Nanobody substitutions against an archaeal S49 family peptidase

The target is an S49 family peptidase from Archaea.

Target sequence: MTPRERELMTGMGNCYASCHEDFEHTVEMVGDARGLSIDQVKSMLEDIRGKYGKDLDYQKLRGRLPKDFPL

Starting nanobody, numbered sequentially along the chain: EVQLVESGGGVVQPGGSLRLSCAASGFTLSDAGTYWYRQAAGIERELIASIKRDGSTEYVDSVKGRFTISRDNSENTMYLQMNSLRAEDTGLYYCAALGVDEDLGGDVRMYWGQGTLVTVSS

Backbone model:
Amino acid sequence: MTPRERELMTGMGNCYASCHEDFEHTVEMVGDARGLSIDQVKSMLEDIRGKYGKDLDYQKLRGRLPKDFPL
Amino acid sequence: EVQLVESGGGVVQPGGSLRLSCAASGFTLSDAGTYWYRQAAGIERELIASIKRDGSTEYVDSVKGRFTISRDNSENTMYLQMNSLRAEDTGLYYCAALGVDEDLGGDVRMYWGQGTLVTVSS
Repeated sequence: MTPRERELMTGMGNCYASCHEDFEHTVEMVGDARGLSIDQVKSMLEDIRGKYGKDLDYQKLRGRLPKDFPL
Repeated sequence: EVQLVESGGGVVQPGGSLRLSCAASGFTLSDAGTYWYRQAAGIERELIASIKRDGSTEYVDSVKGRFTISRDNSENTMYLQMNSLRAEDTGLYYCAALGVDEDLGGDVRMYWGQGTLVTVSS
């Protein structure tokens, strides 16, 4: 996972841990903080899951988020 | 050190008005997404208003038309103007900011104020 990809996943986890918002709000909030649109964040999250979905690094970061998030 | 300090809470009659302030230090408020939350007793904290980095605002339906979020970049301060207050607006009001923290390796972090109490009572 590249540093930018890890920062996005870590950001999703940090935001959710603090605010407990739904997926759409979490994406919007993290995107705003990083200067990314909602669509850009969603596209990056899809690509990350496609590349790394079976990796332990990804599974650890994904585990901070609710199971019903589409990740 | 990042700090958010709320002020302006108090006791007010229904139909009254209050203006909450959130003074930020240790970062530039316009570099973050900024939010007002409220929490009534026994209820989960609720996001009620936001200003994005580009200055655009959003509100939940229950406060639309009554509450106005704003930001004064020269004073590094965010505000919540609350008009036509109702008993159900009673609660602890928090400001929050979500931004990149260079001391945490560029990770995004949410910062919270201590909260200021608003009581709407007749």

All structures and binding effects here are computed predictions, not experimental measurements.

Step 1. In the binder's CDR2, R53 rests against target D32 and A33 and hydrogen-bonds to their backbone. What does R53→I do?
Prediction: It is expected to reduce affinity sharply, so the starting design remains the running best. No reliable binding pose emerges, probably because isoleucine's side chain cannot donate arginine's hydrogen bonds.

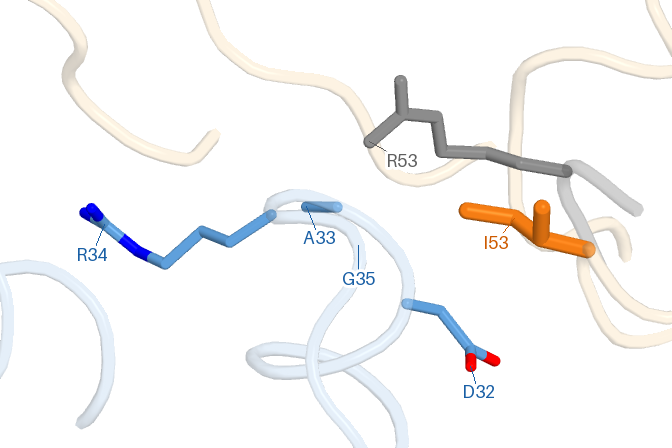
R53→I, with the old side chain gray, the new one orange, and target D32, A33, R34 and G35 blue. Only one of the repeated predictions is pictured each time, with dashes for its possible hydrogen bonds; the text follows the consensus of the predictions, so the two can differ.

Step 2. Binder G99, in CDR3, only grazes target A33. How does G99→F fare?
Prediction: It is predicted to improve binding and is carried forward. F99 still only grazes A33, but neighboring binder V100 now leans on target R34. Replacing a flexible glycine may help shape the loop.

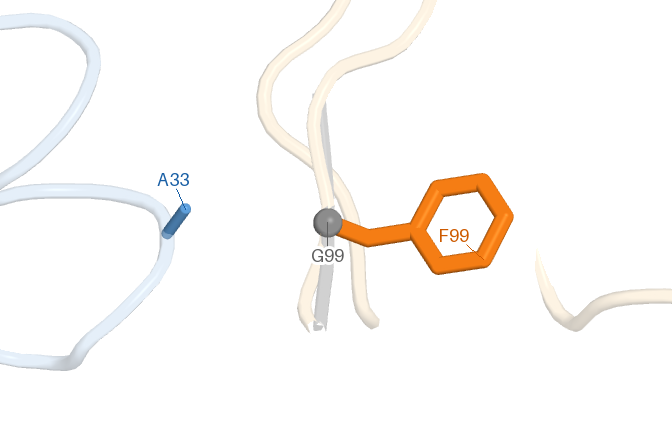
G99→F beside target A33.

Step 3. Binder Y35 (CDR1) lies against target M29, K52 (CDR2) salt-bridges target E28 and touches D32, and M110 (CDR3) covers target S18 and C19. What follows from Y35→M, K52→N and M110→T?
Prediction: This is a far poorer predicted binder and is dropped. It finds no dependable pose. Losing a charge pair while shrinking two packing side chains could explain that.

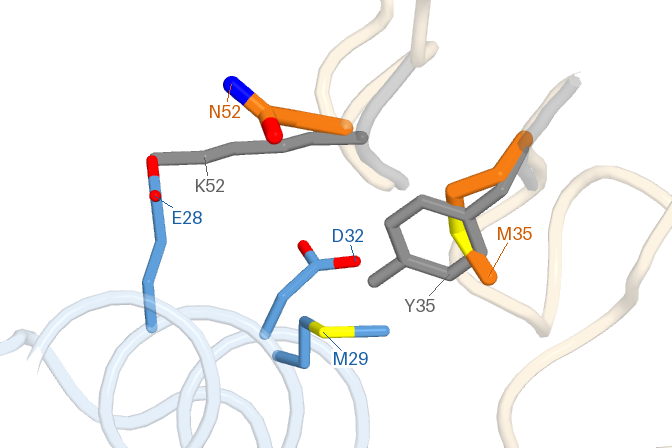
K52→N and Y35→M, overlaid on the earlier pose, with target E28, M29 and D32.

Step 4. In CDR1, binder A32 and G33 brush target D32, while Y35 contacts target M29. What about A32→V, G33→I and Y35→P?
Prediction: The combination is predicted to be severely damaging and is discarded. With no credible complex to inspect, the cause is uncertain: branched side chains may crowd the interface, or proline may distort the backbone.

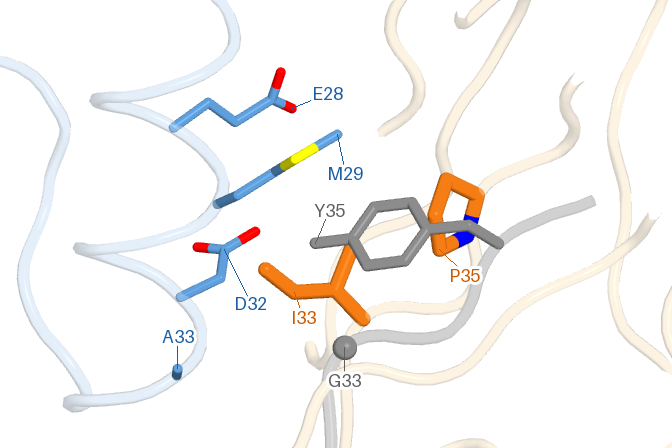
G33→I and Y35→P near target E28, M29, D32 and A33.

Step 5. Binder K52 pairs with target E28, and V108 (CDR3) sits against target A33 and R34, with a backbone hydrogen bond to N14. How do K52→Y and V108→L compare?
Prediction: The variant is expected to be a much weaker binder, so the running best stands. Y52 trades the salt bridge for a hydrogen bond, and L108 adds target G11 and V30. Packing disappears between binder R53 and target A33, and between binder D107 and target T10, suggesting that the extra bulk displaces neighbors.

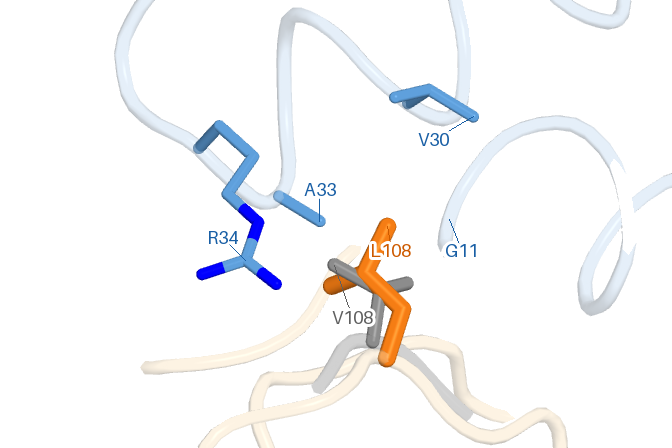
V108→L among target G11, V30, A33 and R34.

Step 6. What does K52→N do alone, replacing the binder lysine that meets target E28 and D32?
Prediction: It is predicted to impair binding and is not kept. N52 still touches D32 but loses E28, so lysine's charge and reach probably matter. The setback is milder than in step 3, implying that the other substitutions there added harm.

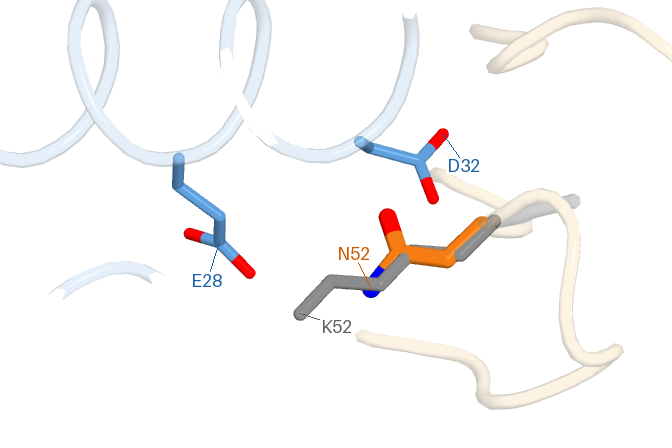
K52→N with target E28 and D32.

Step 7. Binder E58 (CDR2) lies near the like-charged target E28. In CDR3, D107 touches target T10 and R109 has no steady partner. What comes of E58→K, D107→N and R109→V?
Prediction: Together they are expected to enhance affinity, and all three join the running best. K58 salt-bridges E28, N107 keeps T10, and V109 skims target N14. Turning repulsion into attraction is a plausible reason, though no substitution is tested alone.

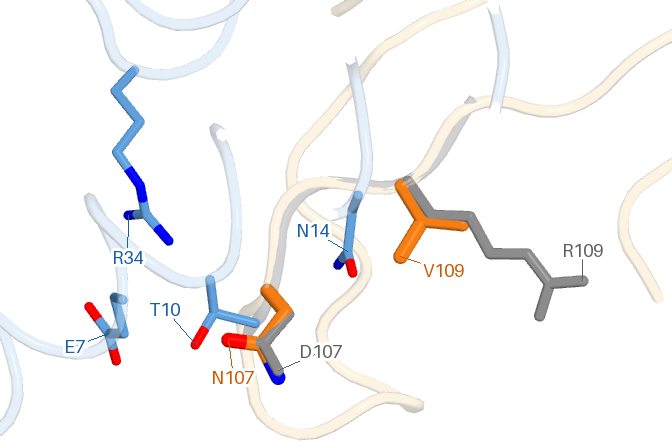
D107→N and R109→V with target E7, T10, N14 and R34.

Step 8. Binder R53 bonds to the target backbone at D32 and A33, and M110 rests on target S18 and C19. What is the effect of R53→D and M110→L?
Prediction: The pair is predicted to impair binding greatly and is set aside. No convincing pose forms. Aspartate may be repelled by target D32, and branched leucine may fit less easily than flexible methionine.

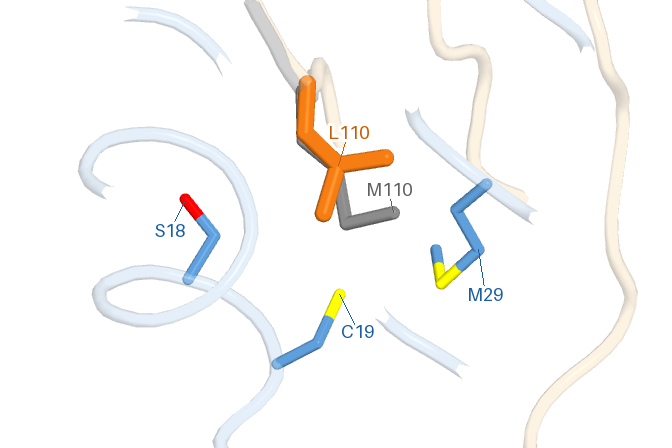
M110→L near target S18, C19 and M29.

Step 9. Binder G33 lightly touches target D32, and K52 holds target E28. What happens with G33→R and K52→F?
Prediction: A much weaker binder is expected, and neither substitution stays. Its placement on the target is unresolved. Phenylalanine cannot form the salt bridge, and arginine may be too large for glycine's space despite the acidic surroundings.

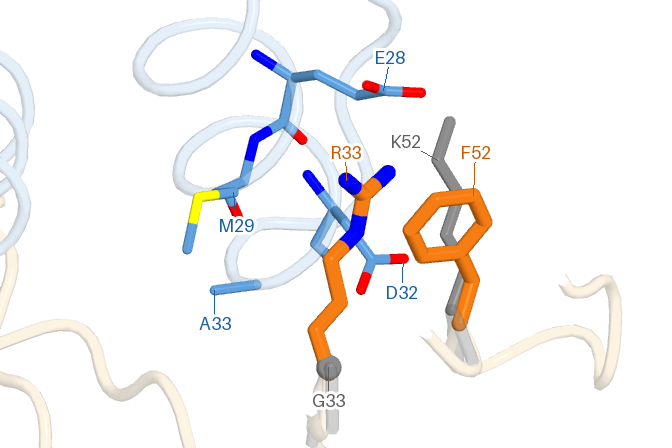
G33→R and K52→F, overlaid on the earlier pose, with target E28, M29, D32 and A33.

Step 10. Binder A32 and G33 border target D32, to which binder R53 hydrogen-bonds. How do A32→T, G33→Y and R53→H fare?
Prediction: They give a far poorer predicted binder, leaving the running best unchanged. No trustworthy complex results. Histidine may fall short of the backbone that arginine reaches, and tyrosine may crowd the site.

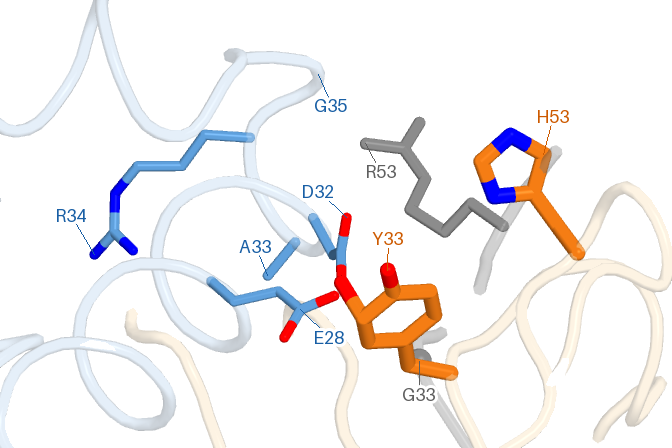
R53→H and G33→Y with target E28, D32, A33, R34 and G35.

Step 11. Binder T34 (CDR1) makes no lasting target contact, while G106 (CDR3) has a backbone hydrogen bond to target R34. What do T34→L and G106→N bring?
Prediction: The pair is predicted to be advantageous and is carried forward. N106 keeps the backbone bond and adds a hydrogen bond to target E7, while L34 still lacks a steady partner. The new bond may explain the gain, but L34 could also help from within the nanobody.

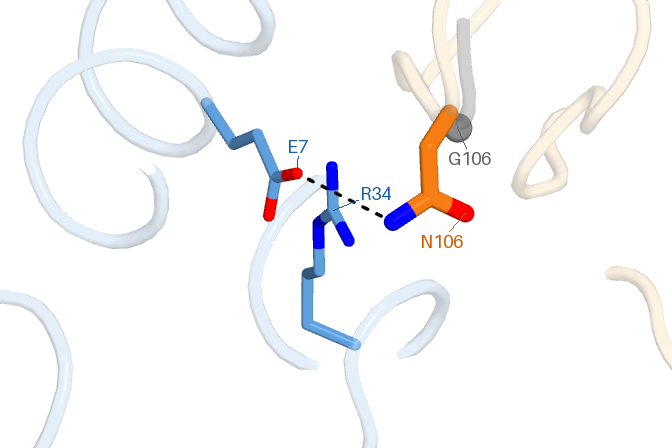
G106→N with target E7 and R34.

Step 12. Binder G33 sits at the edge of target D32, and N107 leans on target T10. What results from G33→H and N107→I?
Prediction: They are expected to reduce affinity steeply and are rejected. The variant has no well-defined pose. Every enlargement of G33 so far accompanies this result, suggesting limited room, although other substitutions are always present.

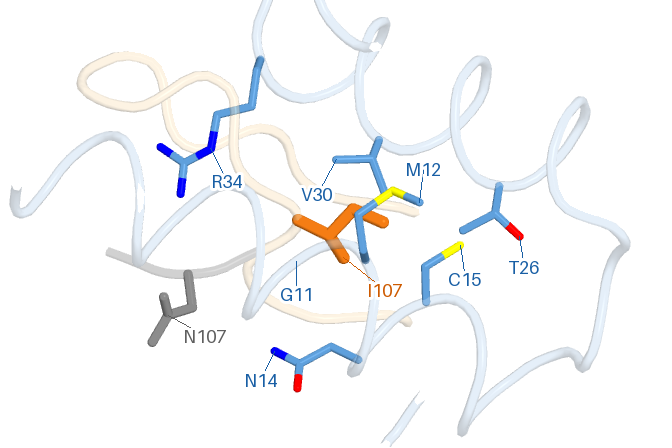
N107→I, overlaid on the earlier pose, with target residues including G11, N14 and R34.

Step 13. In CDR3, binder V100 touches target R34, N106 bonds to target E7 and R34, and V108 meets target N14, A33 and R34. What about V100→F, N106→Y and V108→Y?
Prediction: The set is predicted to be highly damaging and is not adopted. The nanobody cannot be placed reliably, perhaps because three aromatic rings overfill the space around target R34.

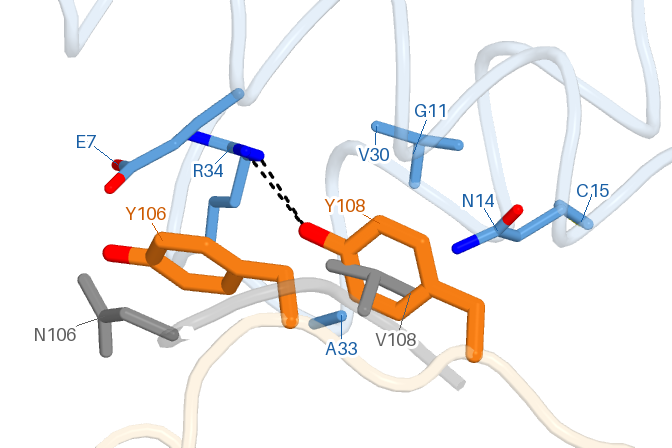
V108→Y and N106→Y with target residues including E7, N14, A33 and R34.

Step 14. Binder L98 (CDR3) nestles against target C15, M29 and A33, N106 bonds to target E7 and R34, and V108 abuts target A33 and R34. How do L98→F, N106→A and V108→L compare?
Prediction: This is a poorer predicted binder, so the running best holds. F98 and L108 both reach target V30, L108 adds target G11, and binder K58 gains packing against target E28. However, the E7 bond and binder N107's contact with target T10 vanish, and these losses may outweigh the added packing.

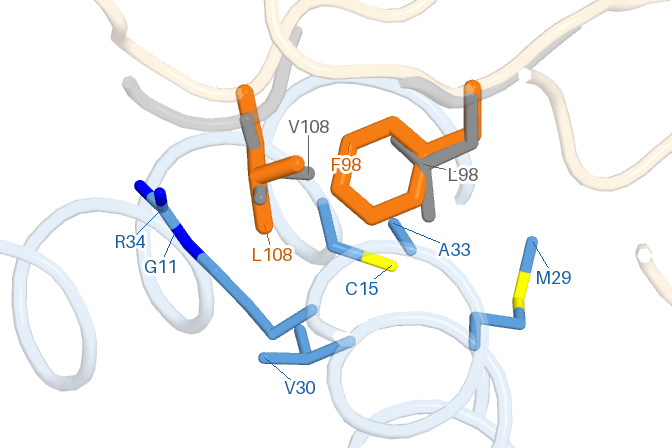
V108→L and L98→F among target G11, C15, M29, V30, A33 and R34.

Step 15. Binder F99 makes only glancing contact with target A33. What does F99→W change?
Prediction: It is expected to reduce affinity, so F99 stays. W99 touches A33 just as lightly, while binder framework residue Y37 loses its packing against target E21. The local contacts do not explain the result, which may reflect an indirect shift.

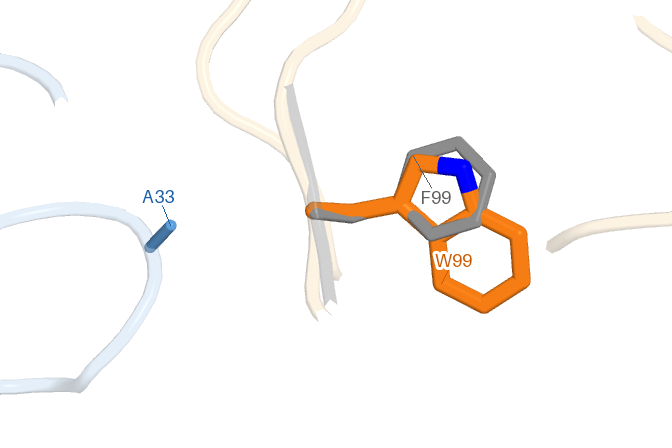
F99→W beside target A33.

Step 16. Binder L98 contacts target C15, M29 and A33, N106 bonds to target E7 and R34, and V109 skims target N14. What follows from L98→Y, N106→H and V109→T?
Prediction: They are predicted to impair binding severely and are left out. Y98 keeps leucine's partners, T109 brushes target S18, and H106 touches E7 but loses both hydrogen bonds. Binder V100 and M110 gain packing, while Y37, N107 and V108 lose it against target C19, T10 and A33, respectively. Lost bonds and a shifted CDR3 may be responsible.

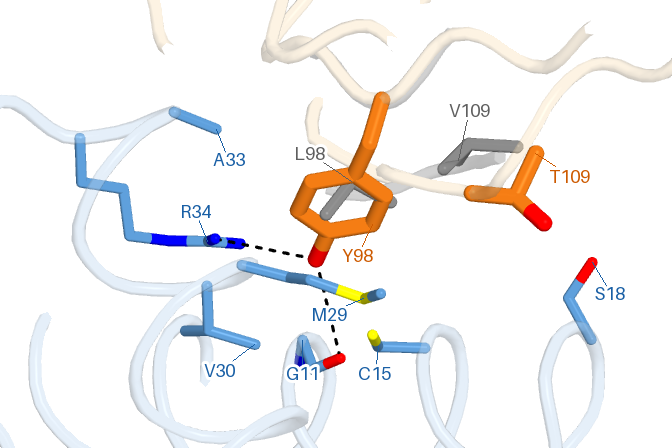
L98→Y and V109→T with target residues including C15, S18, M29 and A33.

The best design overall comes from step 11. It carries T34→L, E58→K, G99→F, G106→N, D107→N and R109→V, and is a far better predicted binder than the start, with a confidently modelled interface.

Final sequence: EVQLVESGGGVVQPGGSLRLSCAASGFTLSDAGLYWYRQAAGIERELIASIKRDGSTKYVDSVKGRFTISRDNSENTMYLQMNSLRAEDTGLYYCAALFVDEDLGNNVVMYWGQGTLVTVSS

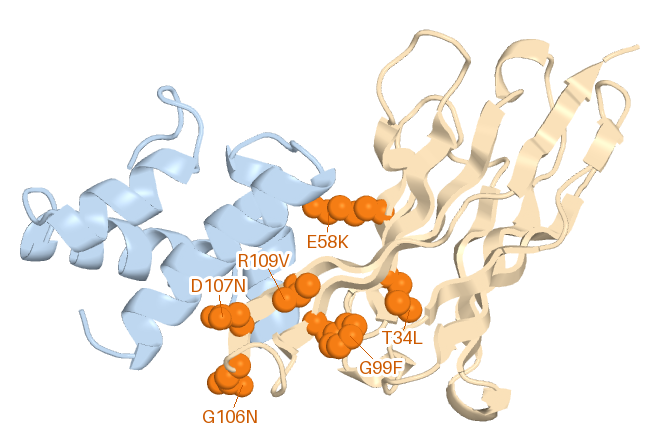
The whole final complex, with the target pale blue, the binder pale orange, and side chains that differ from the start as orange spheres.

What does this target want from a binder?

The predictions favor long, positive side chains in CDR2: K52 and K58 to pair with target E28, and R53 to hydrogen-bond to the target backbone at D32 and A33. In CDR3, they favor moderately sized nonpolar residues: L98 against target C15, M29 and A33, V100 and V108 around target R34, and M110 over target S18 and C19. A small polar N106 reaches target E7, N107 rests on target T10, and phenylalanine is preferred to glycine or tryptophan at binder position 99. Binder Y35 covers target M29, while framework Y37, L47 and W112, which are never varied, meet the target's S18, C19 and E21 patch.

The predictions disfavor replacing binder K52 or R53. They also argue against an acidic residue at binder position 58, enlarging G33, L98 or V108, and giving up N106's hydrogen bonds, although those lessons come only from combined substitutions.